# Reading an antibody interface with ribosomal protein bL17

The starting design is an antibody Fv set against a mostly helical face of bL17, a protein of the bacterial large ribosomal subunit.

Target sequence: MRHKVKRKKLNMQRDHRKALLRNLATSIILFENVKTTSAKAKQVRPIVERLITKAKTKDTVTAIRQIERVVFDDKAGKKLIEVLKDRYKDRPGGYTRIIKLGHRAGDAAEMVQIQLV

Starting design: VH: DVQLQESGPSLVKPSQTLSLTCSVTGDSVTNNFWSWIRKFPGNRLEYMGYVFFEGYTNYNPSLKSRISITRDTSKNQYYLDLNSVTTEDTATYYCANNGLTYWGQGTLVTVSA VL: DIVLTQSPATLSVTPGNSVSLSCRASQSVGLFLHWYQQKSHESPRLLIKYALLLYSGIPSRFSGSGSGTDFTLSINSVETEDFGMYFCQQGYKDPDTFGGGTKLEIK

The two are predicted to dock like this:
């Protein structure tokens, strides 16, 4: 009966990765400064940048529809629409910054801080 | 489809801790926000709080000194602990996902001596 | 806390007639207001997201309108399955809050 608790990462891999990136994007919007691995930061950066672009360029209802597909929280959606849209109204792009923090002990993963500018 | 089910005692004595479990299927408790809501007699709903990514929590200030929401990712469950209950904590308790789109059945908890 | 005031508290209606339920917020919540239906012995069911957006699987006789502080849930041609409680909820500012509800009952 030993369950084949296979780490069947293949059948869950895409769902886990999408959920991780959505969690991370939501956190970056809410907290504006998040520590993560360099690989995850590079993956989530375009997602966050697109969310801000949608908030800036779409009408409110359309923006909300598209934003809710990514961020999990009303407060993140509100911040995009009411705060970040105005903050970046005169900035054509580049709303995030990645700062190197060095390597994590155990696995030596490169750690970074991803921030809203 | 996401499914949620509450479990725990239906009767708790005043001053004790009310502890409930929400079992989740169809999604992982490491994703999204996972909430507790309660409905008092008289149909008043109160949002109690949530747990989010990496264990971040947010609690209703009216409950902040008494409430704890935790999760166990290996069981895919999350929990409500409410300390020092009184008869005013008698309510139907619901677990729910982000956006409150999926709710558990609700479990009535009576606080009585 | 943001207070949501629902009116009327009870609304008696003959099936086939249309009704409107009101929710007023103590301060602006933008579009971050949602509507739920709860029938006896059931869990709440999401009807309208973000004041205006009909949730998947909800009959088109339900619609939402408003923004800011004044919101309306409309039911065109009420059916017998529509009787129950209706709640609004805001997610704009922590803590999330609910209105006191409107009971929709058969006349």
């Amino acid at each position: 009966m030993r369950h084949k608790v296979k780490r069947k990462k293949l059948n869950m891999q895409r769902d886990h990765r999408k959920a991780l990136l959505r969690n991370l994007a939501t956190s970056i919007i809410l907290f504006e400064n998040v520590k993560t691995t360099s690989a995850k930061a590079k993956q989530v950066r375009p997602i966050v940048e697109r969310l801000i672009t949608k908030a800036k360029t779409k009408d409110t209802v359309t923006a909300i529809r598209q934003i809710e597909r990514v961020v999990f929280d009303d407060k993140a959606g509100k911040k995009l629409i009411e705060v970040l849209k105005d903050r970046y109204k005169d900035r054509p792009g580049g709303y995030t910054r990645i700062i190197k923090l060095g390597h994590r002990a155990g696995d030596a993963a490169e750690m970074v801080q991803i921030q809203l500018v | 489809d996401v499914q949620l089910q509450e479990s725990g005692p239906s009767l708790v004595k005043p001053s004790q801790t009310l502890s409930l479990t929400c079992s989740v299927t169809g999604d992982s408790v490491t994703n999204n926000f996972w909430s507790w809501i309660r409905k008092f007699p008289g149909n008043r709903l109160e949002y109690m709080g949530y747990v989010f990514f990496e264990g971040y929590t947010n609690y209703n200030p009216s409950l902040k000194s008494r409430i704890s929401i935790t999760r166990d990712t290996s069981k895919n469950q999350y929990y409500l602990d409410l300390n020092s209950v009184t008869t005013e904590d008698t309510a139907t308790y619901y677990c729910a996902n982000n956006g409150l789109t999926y709710w558990g059945q609700g479990t009535l908890v009576t606080v009585s001596a | 806390d943001i207070v949501l005031t629902q009116s009327p508290a009870t609304l008696s209606v003959t099936p086939g007639n249309s009704v409107s339920l009101s929710c007023r917020a103590s301060q602006s919540v933008g579009l971050f207001l949602h509507w739920y239906q709860q029938k006896s012995h059931e869990s709440p069911r999401l009807l309208i997201k973000y004041a205006l957006l009909l949730y998947s699987g909800i009959p088109s006789r339900f619609s939402g309108s408003g923004s800011g502080t004044d919101f309306t849930l409309s039911i065109n041609s009420v059916e017998t399955e529509d009787f129950g409680m209706y709640f609004c909820q805001q997610g704009y500012k922590d803590p999330d809050t609910f209105g006191g509800g409107t009971k929709l009952e058969i006349k």

Every binding verdict here is computed from predicted structures, with nothing measured. Numbering is sequential along each chain. H: and L: mark the binder's heavy and light chains, and unprefixed residues belong to the target.

The heavy chain lies over N23, T26, F31 and the loop at F72. The light chain covers I64 and a charged stretch that includes E68, D74, K75, K78 and E82. Each mutant is made from the best design so far and compared with it.

## H:F33S/L:Y92R

The binder with H:F33S/L:Y92R is predicted to be a far weaker hit than the starting design. Serine gives up the ring's packing against T26, F72 and D73. L:R92 keeps the K78 contacts and forms a salt bridge with E82, so the missing heavy-chain ring is the likelier cause, although neither substitution is isolated.

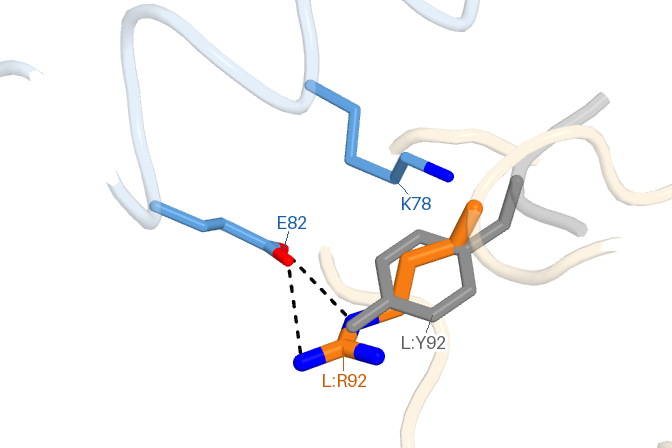
L:Y92R beside K78 and E82, with the old side chain gray, the new one orange and target residues blue. Only one of the repeated predictions is pictured each time, with dashes for its possible hydrogen bonds; the text counts only contacts that most of the models share.

## H:F52R/L:F32L

The H:F52R/L:F32L variant shows much poorer predicted binding. H:R52 meets F31 instead of T26, while L:L32 keeps K78 but loses D74 and G77. Either change in packing could contribute.

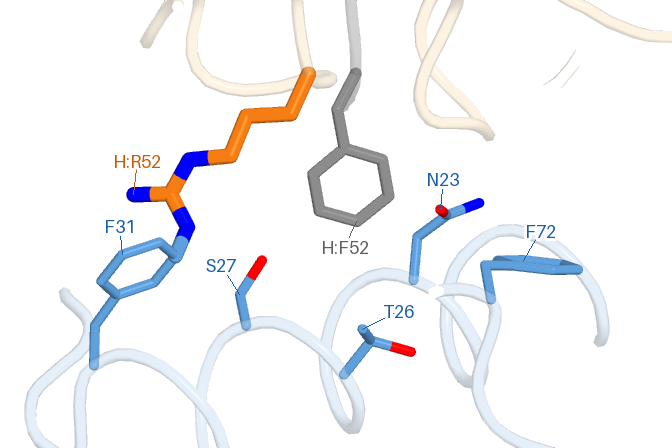
H:F52R with the target's N23, T26 and F31.

## H:Y56D/L:G91I

For H:Y56D/L:G91I, the computed result is a loss in affinity. Aspartate hardly reaches F31, and isoleucine trades a backbone hydrogen bond to K75 for packing against D74. H:N32 and H:F33 also lose F72, and new L:F32 contacts apparently do not compensate.

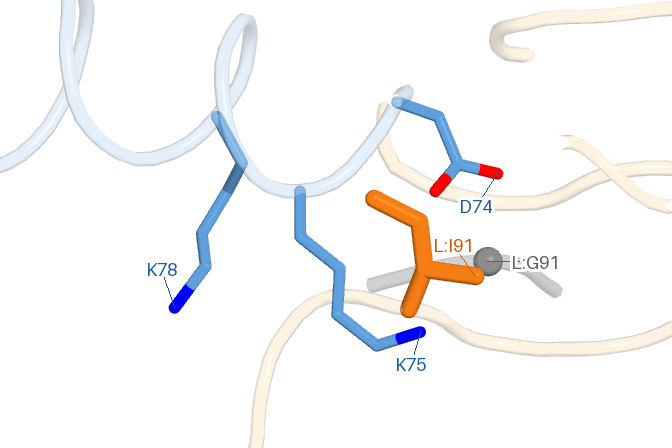
L:G91I near D74, K75 and K78.

## L:L53M

The L:L53M substitution boosts predicted affinity and is carried forward. Leucine rests against R65, whereas methionine reaches I64 as well. Its longer, flexible side chain probably covers this nonpolar surface more fully.

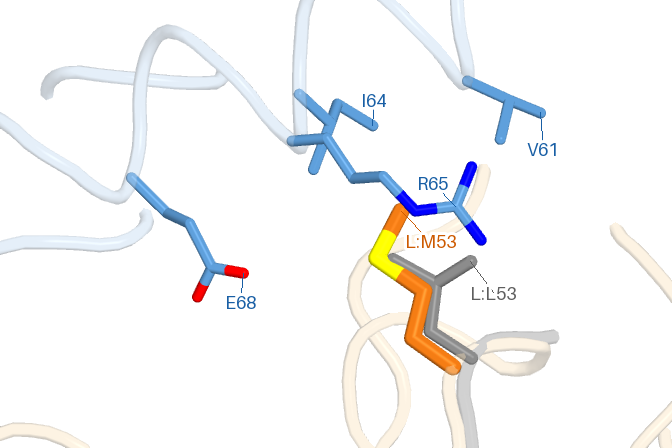
L:L53M with V61, I64 and R65.

## L:L31K/L:Y50R

The binder with L:L31K/L:Y50R is modelled as a far weaker hit than the best design so far. Lysine loses leucine's contacts with V61 and I64. Arginine forms salt bridges with E68 and D74 but also leaves I64. The binder shifts, and several hydrogen bonds to N23 break. Charge pairing seems a poor exchange for this hydrophobic contact.

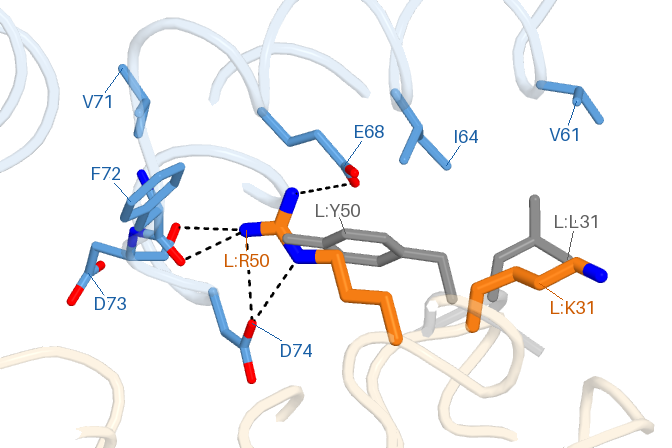
L:L31K/L:Y50R around V61, I64, E68 and D74.

## H:N32G/L:D94N

The H:N32G/L:D94N variant shows better predicted binding, and both substitutions are kept. Glycine retains the backbone hydrogen bond to N23 but loses F72, while L:N94 replaces a salt bridge to K75 with a hydrogen bond. These contacts do not explain the gain or show which substitution supplies it.

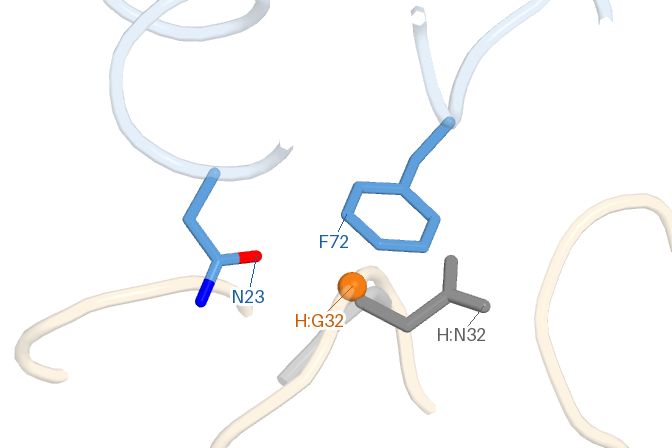
H:N32G beside N23 and F72.

## L:F32Y

For L:F32Y, the prediction is essentially no change in affinity, so phenylalanine stays. Tyrosine still lies against I64, D74 and K78 and adds hydrogen bonds to the backbone of G77 and K78. These may only repay the cost of taking its hydroxyl out of water.

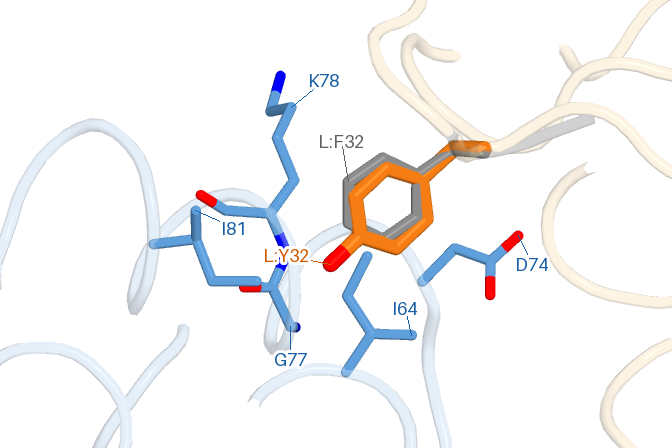
L:F32Y among I64, D74, G77 and K78.

## H:F53N/L:Y92D

The H:F53N/L:Y92D pair severely compromises predicted affinity. H:N53 keeps N23 and bonds to S27 but loses L20 and L24. L:D92 gives up tyrosine's hydrogen bonds to K78 and E82 and puts a negative charge near E82. Repulsion and lost packing may both matter.

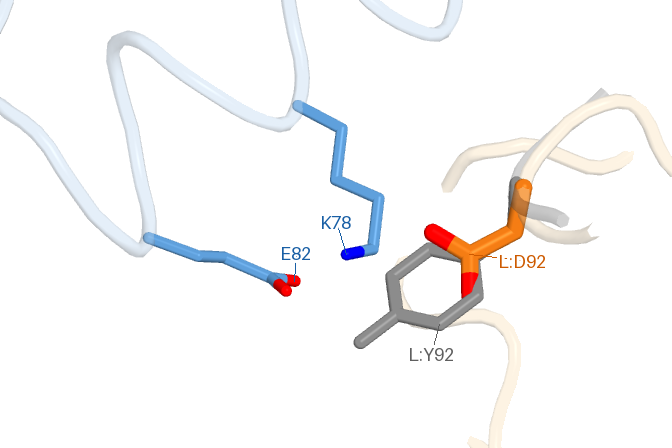
L:Y92D next to K78 and E82.

## H:G32R/H:F33Y

The binder with H:G32R/H:F33Y is expected to be a weaker hit than the best design so far. Arginine loses the backbone hydrogen bond to N23 and only grazes F72. Tyrosine holds T26 and D73 but lets go of F72. The added bulk may unsettle this loop.

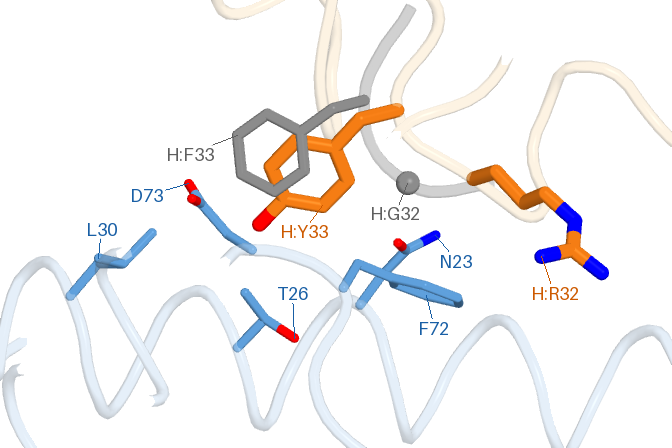
H:G32R/H:F33Y with N23, T26, F72 and D73.

## H:F52V

The H:F52V variant shows far poorer predicted binding. Phenylalanine spans T26, S27 and F31, whereas valine makes no lasting contact, and H:N31 and H:F53 lose packing too. This single substitution suggests that the ring helps seat the heavy chain, consistent with the earlier mutant containing H:F52R.

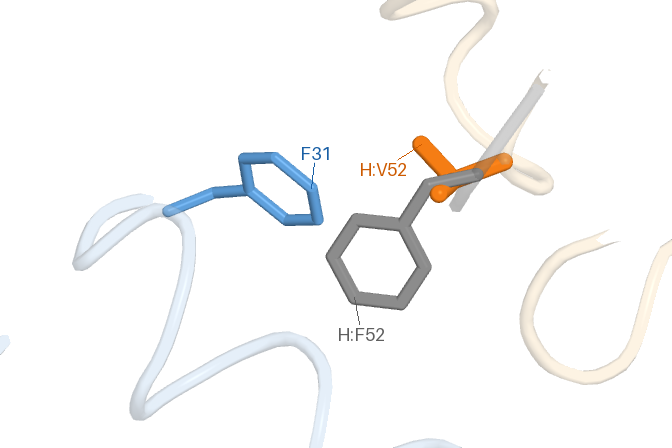
H:F52V near F31, with the previous binder superimposed on the new pose.

## H:Y56F

For H:Y56F, computed affinity is about the same, and tyrosine stays. Either ring rests against F31, so the hydroxyl appears dispensable.

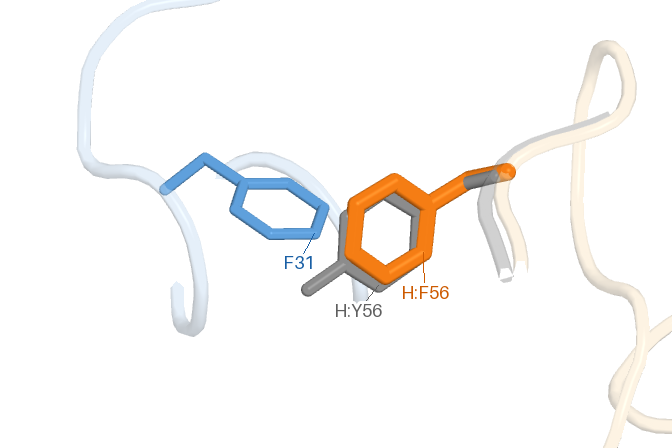
H:Y56F beside the target's F31.

## H:N31I/H:G99K

The H:N31I/H:G99K pair raises predicted affinity and is carried forward. Isoleucine extends a contact with A19 to H16, L20 and F72. Where glycine merely brushes F72, lysine packs against it, forms a salt bridge with E68 and hydrogen-bonds to the backbone of E68 and V71. Both look useful, but their contributions cannot be separated.

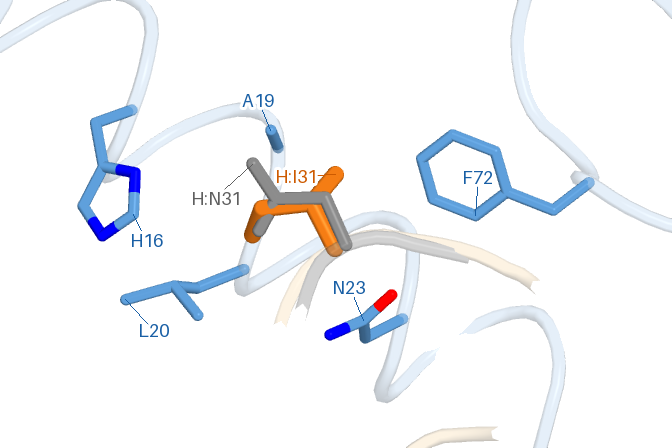
H:N31I among H16, A19, L20 and F72.

## L:D96E

The binder with L:D96E is predicted to be comparable to the best design so far, which keeps aspartate. Both acids pair with K75. The longer glutamate also approaches the negatively charged D73, with no clear net penalty.

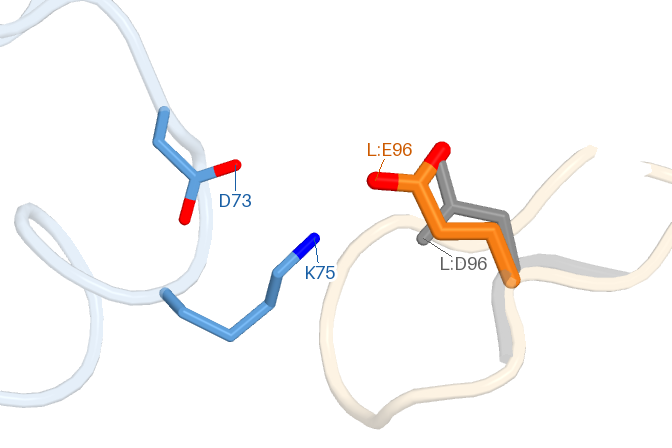
L:D96E with D73 and K75.

## H:T30A/H:F53V

The H:T30A/H:F53V variant shows roughly unchanged predicted binding and is not adopted. H:A30 keeps the hydrogen bond to N23, which uses the binder's backbone, and valine packs against N23 as phenylalanine does. A ring at H:53 seems unnecessary in this background.

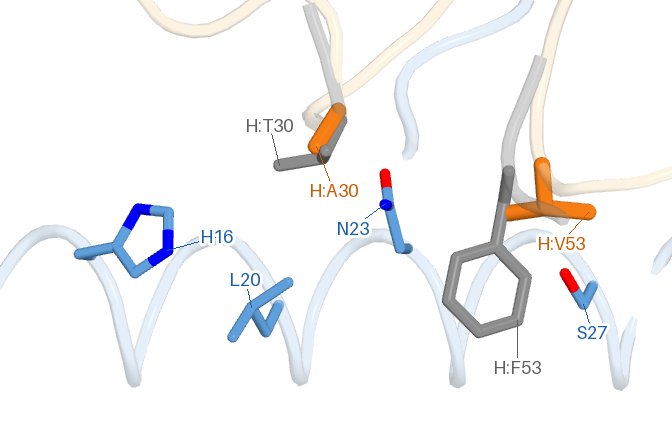
H:T30A/H:F53V around L20, N23 and S27.

## H:Y56F/L:Y50H

For H:Y56F/L:Y50H, modelled affinity is about level, so both tyrosines stay. Histidine preserves packing against I64 and E68 and the hydrogen bond to D74, adding another to E68. This may offset lost packing at D74 and the loss of steady contact between H:56 and F31.

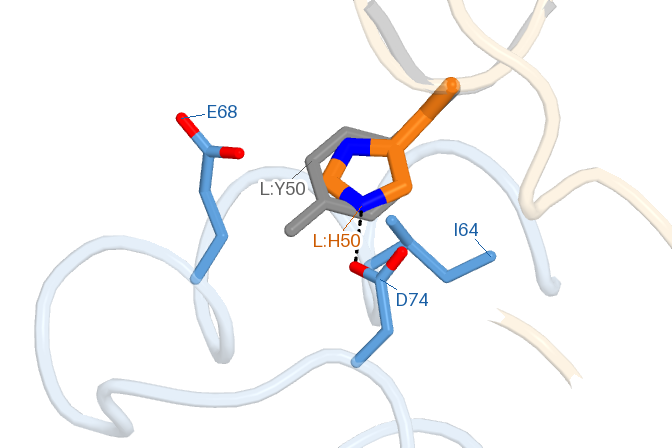
L:Y50H beside I64, E68 and D74.

## The resulting design

The best design overall carries H:N31I/H:N32G/H:G99K/L:L53M/L:D94N. It is predicted to bind far better than the start, with a confidently modelled interface.

Final sequence: VH: DVQLQESGPSLVKPSQTLSLTCSVTGDSVTIGFWSWIRKFPGNRLEYMGYVFFEGYTNYNPSLKSRISITRDTSKNQYYLDLNSVTTEDTATYYCANNKLTYWGQGTLVTVSA VL: DIVLTQSPATLSVTPGNSVSLSCRASQSVGLFLHWYQQKSHESPRLLIKYALMLYSGIPSRFSGSGSGTDFTLSINSVETEDFGMYFCQQGYKNPDTFGGGTKLEIK

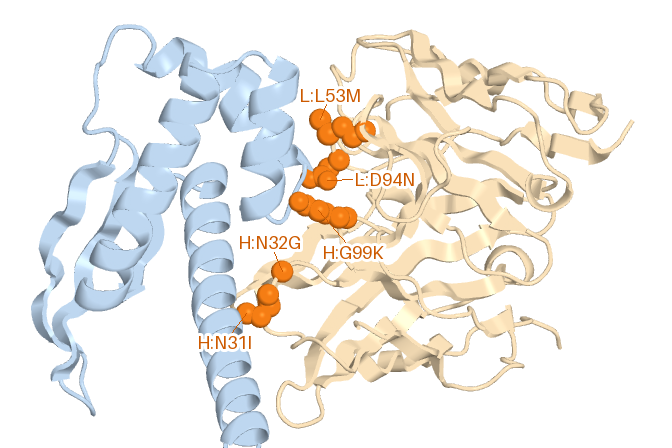
The final complex, with the target pale blue, the binder pale orange and substituted side chains as orange spheres.

## What bL17 wants from a binder

On the heavy chain, the predictions favor phenylalanine at H:52 against T26 and, less directly, at H:33 against F72. They favor H:I31 on the A19/L20 patch together with H:K99 reaching E68, while the backbones of H:30 and H:G32 bond to N23. H:53 and H:56 accept some nonpolar alternatives.

On the light chain, they favor nonpolar cover for I64 from L:L31 and L:M53, with rings at L:32, L:50 and L:92. K75 is met by an acid at L:96 and neutral L:N94, the latter favored in combination with H:G32.

The predictions argue against shrinking H:F52. On the evidence of paired substitutions, they also discourage shrinking H:F33, placing positive charges over I64 and setting an acid beside E82. Extra hydrogen bonds or salt bridges do not ensure a predicted gain, especially when packing is lost with them.